Mutations in a minibinder against a Vibrio 2H phosphoesterase domain

A helical leucine, approached by all three helices of the starting binder, marked the site studied on the Swiss Army Knife 2H phosphoesterase domain-containing protein of the Vibrio harveyi group. All structures and binding outcomes described here were computed rather than measured.

Target sequence: MQTELLKDKLGNEYLAVIVPECLIRETLNSFYAHVGESEFSQMTQRQQIRDRGHYHLTALISPEFHLLKEEQQSSLVNQAVDLQILGLGRVIKDEQRCYYAVASSAAIAHLRESLGLPVKDLHITLGFTQYDIHGVDKGITTLIKGVSNA

Starting minibinder, 89 residues: GDDDDDDDDDERDRRRKRLLEEIIELAEEYLREIGDDDENAIKALRALRQMLEHIGDEDYSLRDLKNLKKYIMRKIREEEERKRRRRRR

Predicted structure:
Amino acid sequence: MQTELLKDKLGNEYLAVIVPECLIRETLNSFYAHVGESEFSQMTQRQQIRDRGHYHLTALISPEFHLLKEEQQSSLVNQAVDLQILGLGRVIKDEQRCYYAVASSAAIAHLRESLGLPVKDLHITLGFTQYDIHGVDKGITTLIKGVSNA
Amino acid sequence: GDDDDDDDDDERDRRRKRLLEEIIELAEEYLREIGDDDENAIKALRALRQMLEHIGDEDYSLRDLKNLKKYIMRKIREEEERKRRRRRR
């Protein structure tokens, strides 16, 4: 896996990693076991439609990336990264639920540290009831107990 | 505390809006410190302003914004210190 530029809906570039399904398959299986076949199928379909058949995580948000000098921007693309998947996370807001793989990466942490950026919680959205839940923490504190990669 | 479950969506969006407005002001100050024609700083400002217009469309938390504010403040301080070290002759 390596870093690459993705664009949001408005065309703003950010630094991300496209994650192969095989890396998160155990977490997808945990998701399936947790919510059951019907909800799993619907929630993962909605995520796949939103993300155009991909799984990804954000290493630098768009303002973080663009505040770098051009040389730094170029040097951060195509950087090799590995991910450690910590387990299945969840946030609930009103009647909505969003499920994701909680991840860590020493490579991304070192990358961010070299730029003077604080550690960022890393996640890979797997599915949601109707829409994603934004603006909330999705780190290790949101892991579902007893539902982890083991 | 940090439990976002208790926050109203409108209240959380207002807090994020306010913080983004502060971040935009800091980013404008940084652009002035490094040169107001820097293309990358202009792109960062555009992205920040679009985040403000579309609050809640991107997957970033209040903590992410607080961290971004600290990051820009550090960049400004570093540039100010670099300028102070330059000697006038």
């Amino acid at each position: 896996m390596q870093t690459e530029l993705l664009k949001d809906k408005l065309g703003n570039e950010y630094l991300a990693v496209i994650v192969p399904e095989c890396l998160i398959r155990e977490t997808l299986n945990s998701f399936y076991a947790h919510v059951g076949e019907s909800e799993f199928s619907q929630m993962t379909q909605r995520q796949q439609i939103r993300d155009r058949g991909h799984y990804h995580l954000t290493a630098l948000i768009s303002p973080e990336f663009h505040l770098l000098k051009e040389e730094q921007q170029s040097s951060l693309v195509n950087q090799a990264v590995d991910l450690q998947i910590l387990g299945l996370g969840r946030v609930i807001k009103d009647e909505q639920r969003c499920y994701y793989a909680v991840a860590s990466s020493a490579a991304i942490a070192h990358l961010r540290e070299s730029l003077g950026l604080p550690v960022k919680d890393l996640h890979i959205t797997l599915g949601f009831t109707q829409y994603d839940i934004h603006g909330v923490d999705k780190g290790i504190t949101t892991l579902i107990k007893g539902v982890s990669n083991a | 505390g940090d439990d976002d479950d208790d926050d109203d969506d409108d209240e959380r969006d207002r807090r994020r809006k306010r913080l983004l407005e502060e971040i935009i002001e800091l980013a404008e100050e940084y652009l002035r410190e490094i040169g107001d024609d820097d293309e990358n700083a202009i792109k960062a400002l555009r992205a920040l302003r679009q985040m403000l217009e579309h609050i809640g469309d991107e997957d970033y938390s209040l903590r992410d914004l607080k961290n971004l504010k600290k990051y820009i403040m550090r960049k400004i301080r570093e540039e100010e210190e670099r300028k102070r070290r330059r000697r006038r002759r």

That leucine, target Leu67, lay near Pro63 and His66, while a binder loop between helices 2 and 3 met the target around Leu10 and His134. Each design was built on, and compared with, the best design so far, called the baseline. Mutations always refer to the binder.

Design 1 made E58F in the loop, where Glu58 lay against the similarly charged target Asp8. With this mutation, contact with the target was predicted to strengthen greatly. Phe58 packed against target Asp8 and Leu10, and binder Asp59 gained a hydrogen bond to the target Gly135 backbone. The ring probably relieved repulsion while covering a nonpolar side chain. This became the baseline.

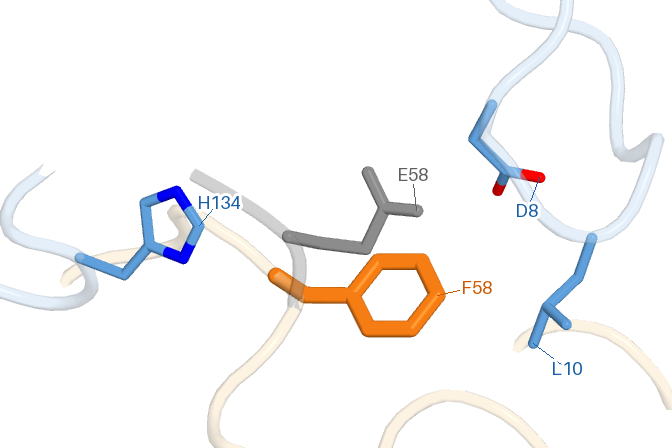
E58F beside target Asp8, Leu10 and His134, with the old side chain gray, the new one orange and target residues blue. Only one of the repeated predictions is pictured each time, with dashes for its possible hydrogen bonds; the text counts only contacts that most of the models share.

Design 2 made K75M in helix 3, where Lys75 rested on target Leu67. Predicted affinity turned out about the same, and the baseline stood. Met75 kept that contact, suggesting that the lysine's hydrocarbon stem mattered more than its charge.

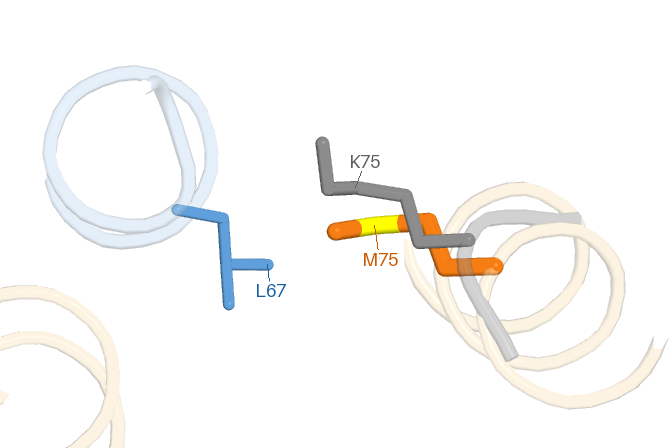
K75M beside target Leu67.

Design 3 combined D59S+K75E. Asp59 hydrogen-bonded to target His123 and Gly135, packed on His134 and formed a salt bridge with Lys138, despite nearby Asp132; Lys75 touched target Leu67. After these mutations, computed affinity was far lower, and both were discarded. Ser59 retained His134 and a backbone bond to Gly135 but lost His123 and Lys138, while Glu75 made no lasting contact. Binder Gly56 also lost its backbone bond to target His134. Either mutation could have been responsible.

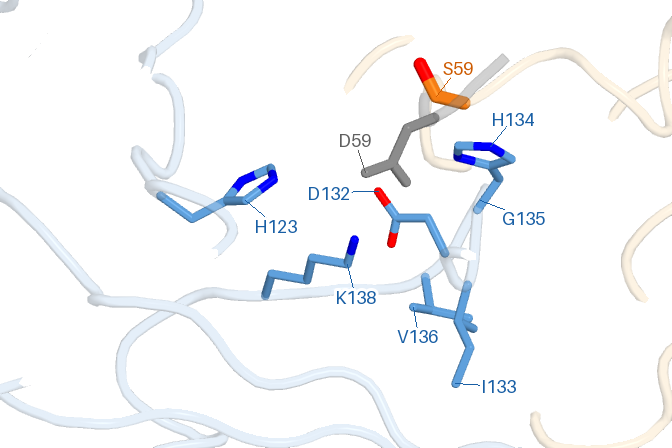
D59S among target His123, Asp132, His134, Gly135 and Lys138.

Design 4 made A41L in helix 2, where Ala41 grazed target His66. Introducing leucine lowered predicted affinity, and it was not kept. Leu41 only brushed target His66 and Leu67, and binder Tyr30 lost its packing on Leu67. The added bulk may have displaced a useful contact without replacing it.

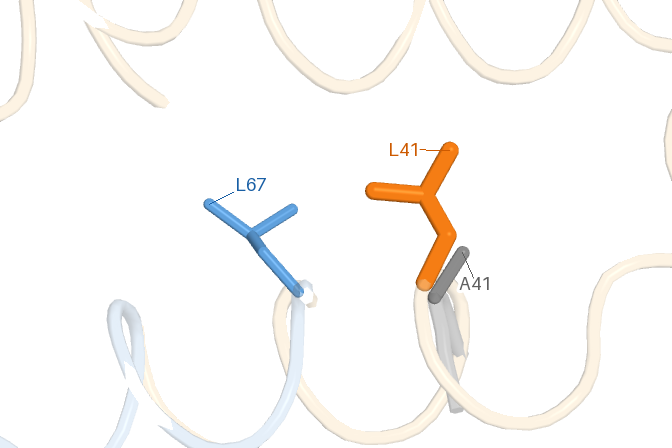
A41L near target Leu67.

Design 5 combined R16Y+S61Q. Arg16 in helix 1 packed on target Gly135, and loop residue Ser61 on target Val136. Relative to the baseline, which was retained, the pair was expected to bind about equally. Tyr16 stayed on Gly135, while Gln61 hydrogen-bonded to the target Asp121 and Lys138 backbones. Losses elsewhere, including binder Asp59 packing on target His134, may have offset the new bonds.

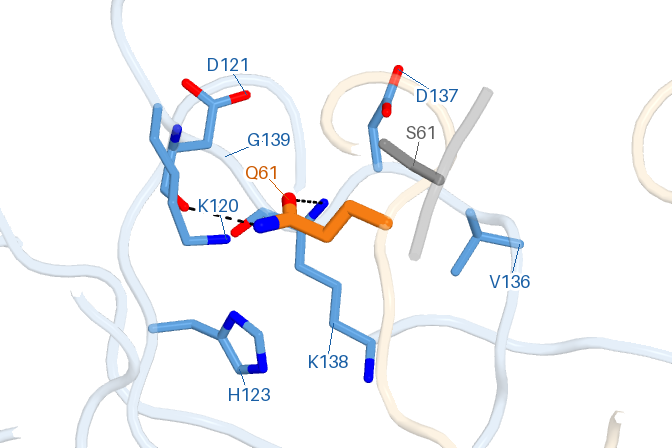
S61Q among target Asp121, His123, Val136, Asp137 and Lys138.

Design 6 combined D9Q+I72W. Asp9 in helix 1 formed a salt bridge with target Lys93, close to Asp94, and Ile72 in helix 3 packed on target Leu67. Per the model, the pair greatly impaired recognition, and it was dropped. Gln9 still touched Lys93 but lacked the salt bridge. Trp72 lay on Leu67, from which binder Tyr30 was again lost. Lost charge pairing, crowding or both may have been the cause.

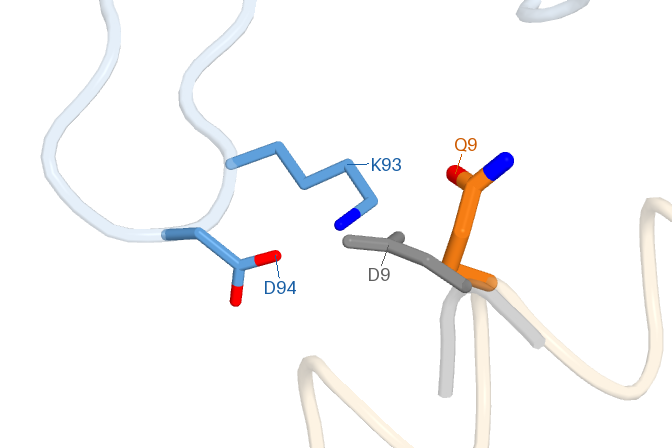
D9Q beside target Lys93 and Asp94.

Design 7 combined A47M+Y60T. Ala47 in helix 2 touched target Asn12, and loop residue Tyr60 touched target Ile61. With both applied, contact was predicted to remain about as strong, leaving the baseline in place. Met47 reached target Asn12, Ser62 and His66, but Thr60 only skimmed the surface and binder His54 left target Leu10. Gains and losses may have cancelled.

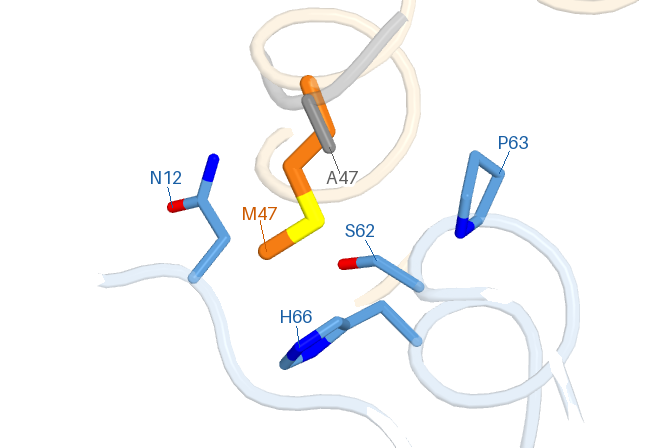
A47M beside target Asn12, Ser62, Pro63 and His66.

Design 8 combined R63K+N67A in helix 3. Arg63 formed a salt bridge with target Asp121, and Asn67 packed on target Pro118. Modelled affinity turned out higher, and both were carried forward. Lys63 and Ala67 kept the same partners, so the contacts did not explain the gain. Alanine's preference for helices may have helped, but neither mutation was tested alone.

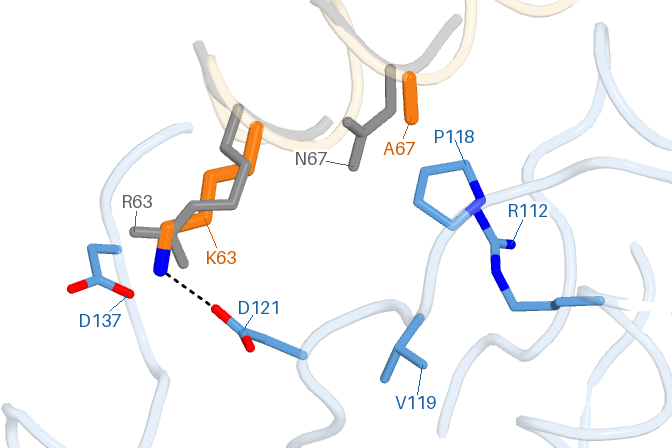
R63K+N67A near target Pro118, Asp121 and Asp137.

Design 9 combined A47G+Y60F. Ala47 now lightly touched target Asn12, Ser62 and Pro63, and Tyr60 grazed target Gly135. After these mutations, predicted affinity was lower, and neither was adopted. Gly47 brushed only Asn12, while Phe60 remained marginal at Gly135. Glycine may have loosened helix 2, although its effect was not isolated.

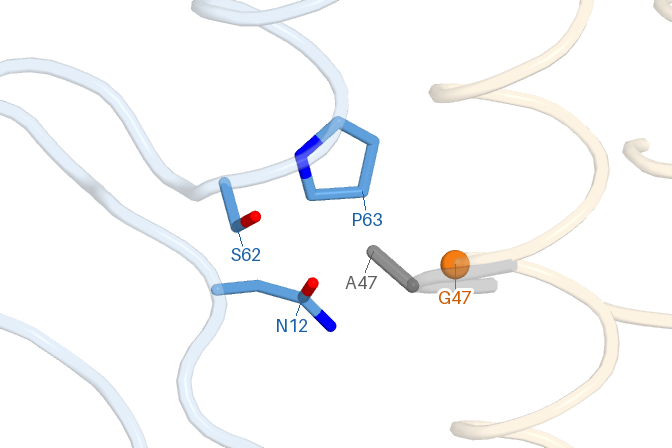
A47G near target Asn12, Ser62 and Pro63.

Design 10 combined D57S+F58Y in the loop. Asp57 formed a salt bridge with target Lys9, and Phe58 covered target Asp8 and Leu10. Introducing the pair left computed affinity about level, so the baseline remained. Ser57 gave up Lys9, while Tyr58 hydrogen-bonded to Asp8 but left Leu10. The new bond possibly compensated for the lost contacts.

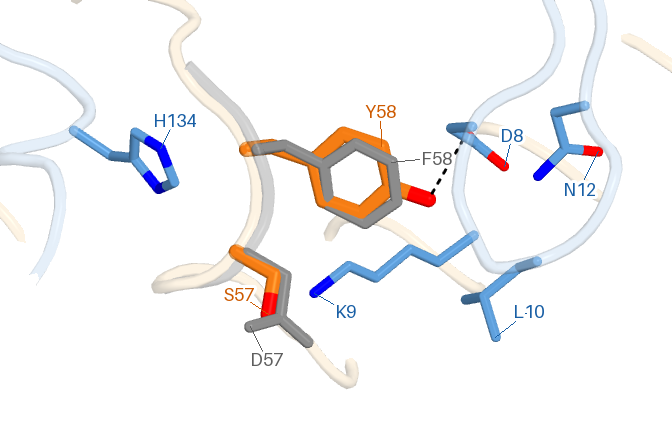
D57S+F58Y near target Asp8, Lys9, Leu10 and His134.

Design 11 combined G56D+Y60V, also in the loop. The Gly56 backbone hydrogen-bonded to target His134, and Tyr60 had little contact with target Gly135. Relative to the baseline, the pair was predicted to bind better, and it became the new baseline. Asp56 kept the backbone bond, and Val60 only grazed target Ile61 and Gly135. These nearly unchanged contacts offered no explanation, though either mutation might have stiffened the loop.

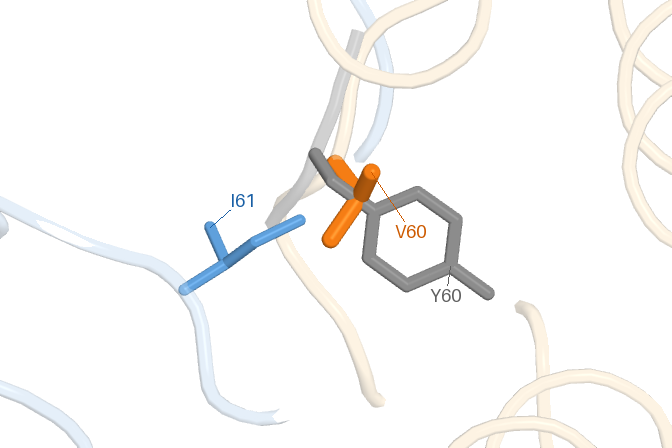
Y60V near target Ile61.

Design 12 combined L62Q+K63G in helix 3. Leu62 skimmed target Gly135, and Lys63 paired with target Asp121. Per the model, recognition was probably impaired, and the pair was set aside. Gln62 remained peripheral, Gly63 had no stable partner, and binder Asp59 lost its bond to Gly135. The missing salt bridge and a less stable helix were both plausible causes.

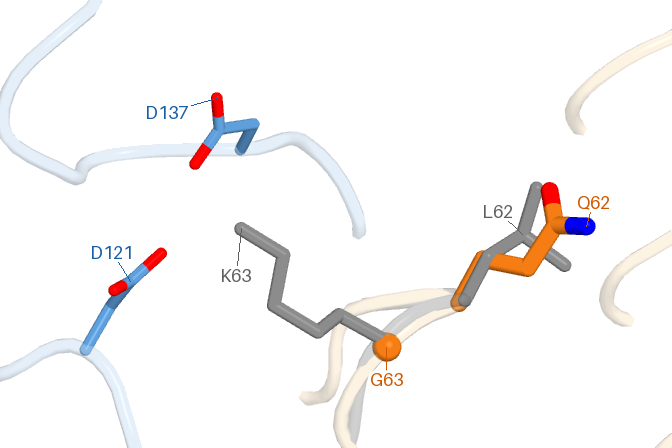
L62Q+K63G near target Asp121 and Asp137.

Design 13 combined L48E+L68Y, replacing leucines in helices 2 and 3 that both packed on target Pro63. With these mutations, contact was expected to stay about as strong, and the baseline held. Both new residues kept Pro63, and Tyr68 extended to target Glu64 and Leu67. Binder Ile72 and Lys75 lost their packing on Leu67, suggesting that coverage was exchanged rather than added.

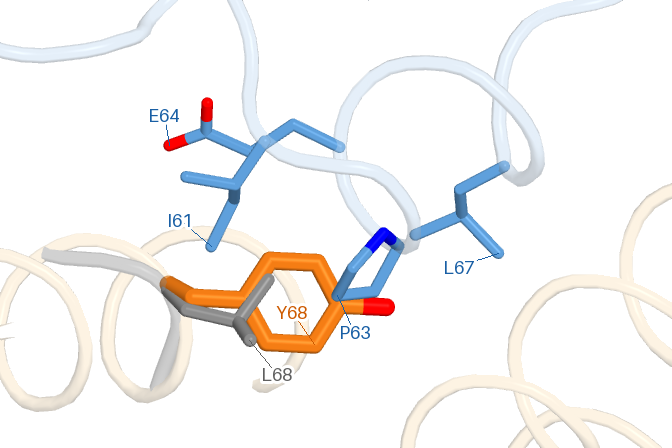
L68Y beside target Ile61, Pro63, Glu64 and Leu67.

Design 14 combined R12H+D57T. Arg12 in helix 1 sat near the similarly charged target Lys93, and Asp57 now only brushed target Lys9 and His134. Predicted affinity turned out essentially unchanged, and the pair was not retained. His12 hydrogen-bonded to the target Gly135 backbone, while Thr57 packed on Lys9 and bonded to His134 through its backbone. The contacts did not reveal why these apparent gains had no net effect.

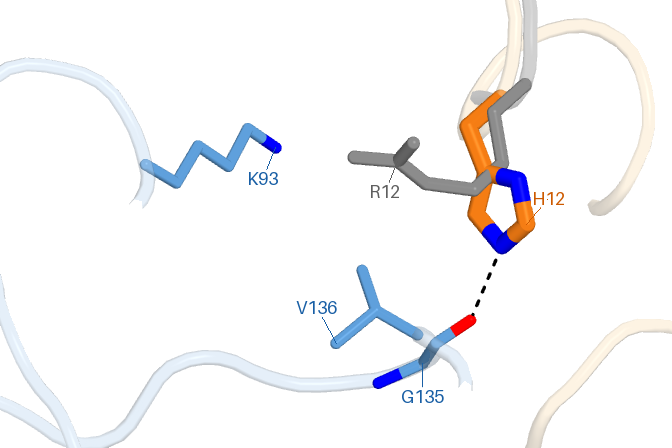
R12H near target Lys93, Gly135 and Val136.

Design 15 combined I72N+K75I. Both original residues packed on target Leu67, and Lys75 now also hydrogen-bonded to its backbone. After these mutations, modelled affinity was lower, and the baseline was kept. Asn72 scarcely reached Leu67, Ile75 packed without the hydrogen bond, and binder Tyr30 lost contact with it. Thinner nonpolar cover of the leucine probably contributed.

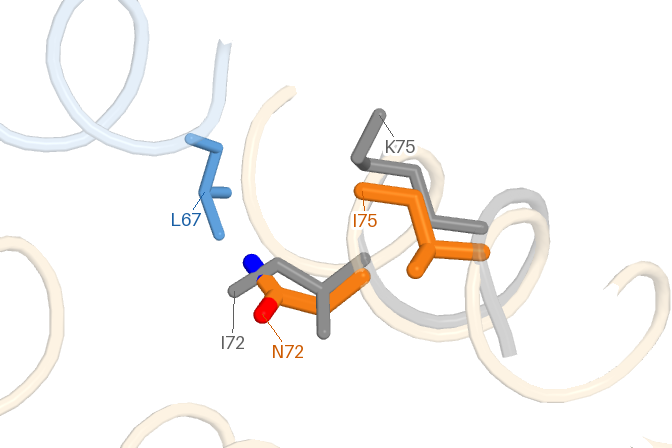
I72N+K75I beside target Leu67.

Design 16 combined A41L+D59T. Ala41 grazed target His66, and Asp59 engaged target His123, His134, Gly135 and Lys138. Introducing the pair lowered predicted affinity greatly, and it was discarded. Thr59 bonded to His134 but lost the other partners, Leu41 only brushed target Leu67, and binder Lys75 stopped packing there. A41L alone had caused a smaller drop on an earlier baseline, suggesting that losing the carboxylate added to the cost.

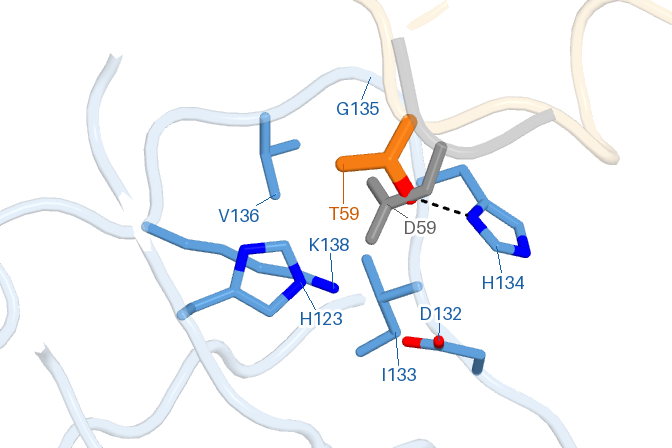
D59T among target His123, Asp132, His134, Gly135 and Lys138.

The best overall was design 11, carrying G56D+E58F+Y60V+R63K+N67A. It was predicted to bind far better than the starting design, with a confidently modelled interface.

Final sequence: GDDDDDDDDDERDRRRKRLLEEIIELAEEYLREIGDDDENAIKALRALRQMLEHIDDFDVSLKDLKALKKYIMRKIREEEERKRRRRRR

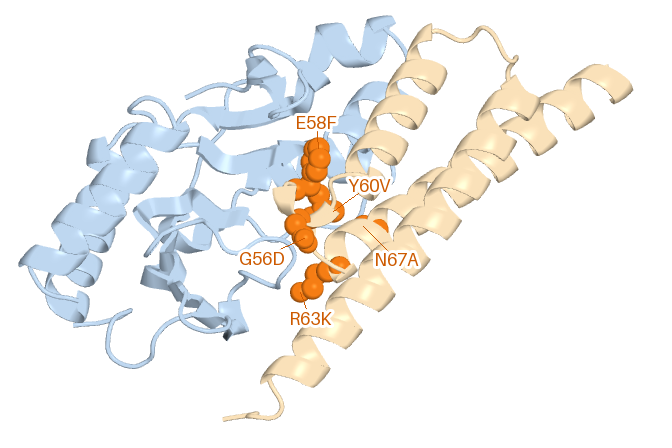
The final complex, with the target pale blue, the binder pale orange and side chains that differ from the start as orange spheres.

Overall, the predictions favored an aromatic side chain at binder position 58, over target Asp8 and Leu10, and an aspartate at 59, facing target His123 and Lys138. They favored nonpolar cover of target Leu67 by binder Tyr30, a small Ala44, Ile72 and a long side chain at 75, while positions 48 and 68 around target Pro63 tolerated joint replacement. On evidence from paired mutations, they also favored an acid at 9 for target Lys93, lysine at 63 for target Asp121 with alanine at 67, and aspartate at 56 with valine at 60. The features to avoid were an acid at 58, added bulk at 41 and, less certainly, serine or threonine at 59, tryptophan or asparagine at 72, and glycine at helical positions 47 and 63.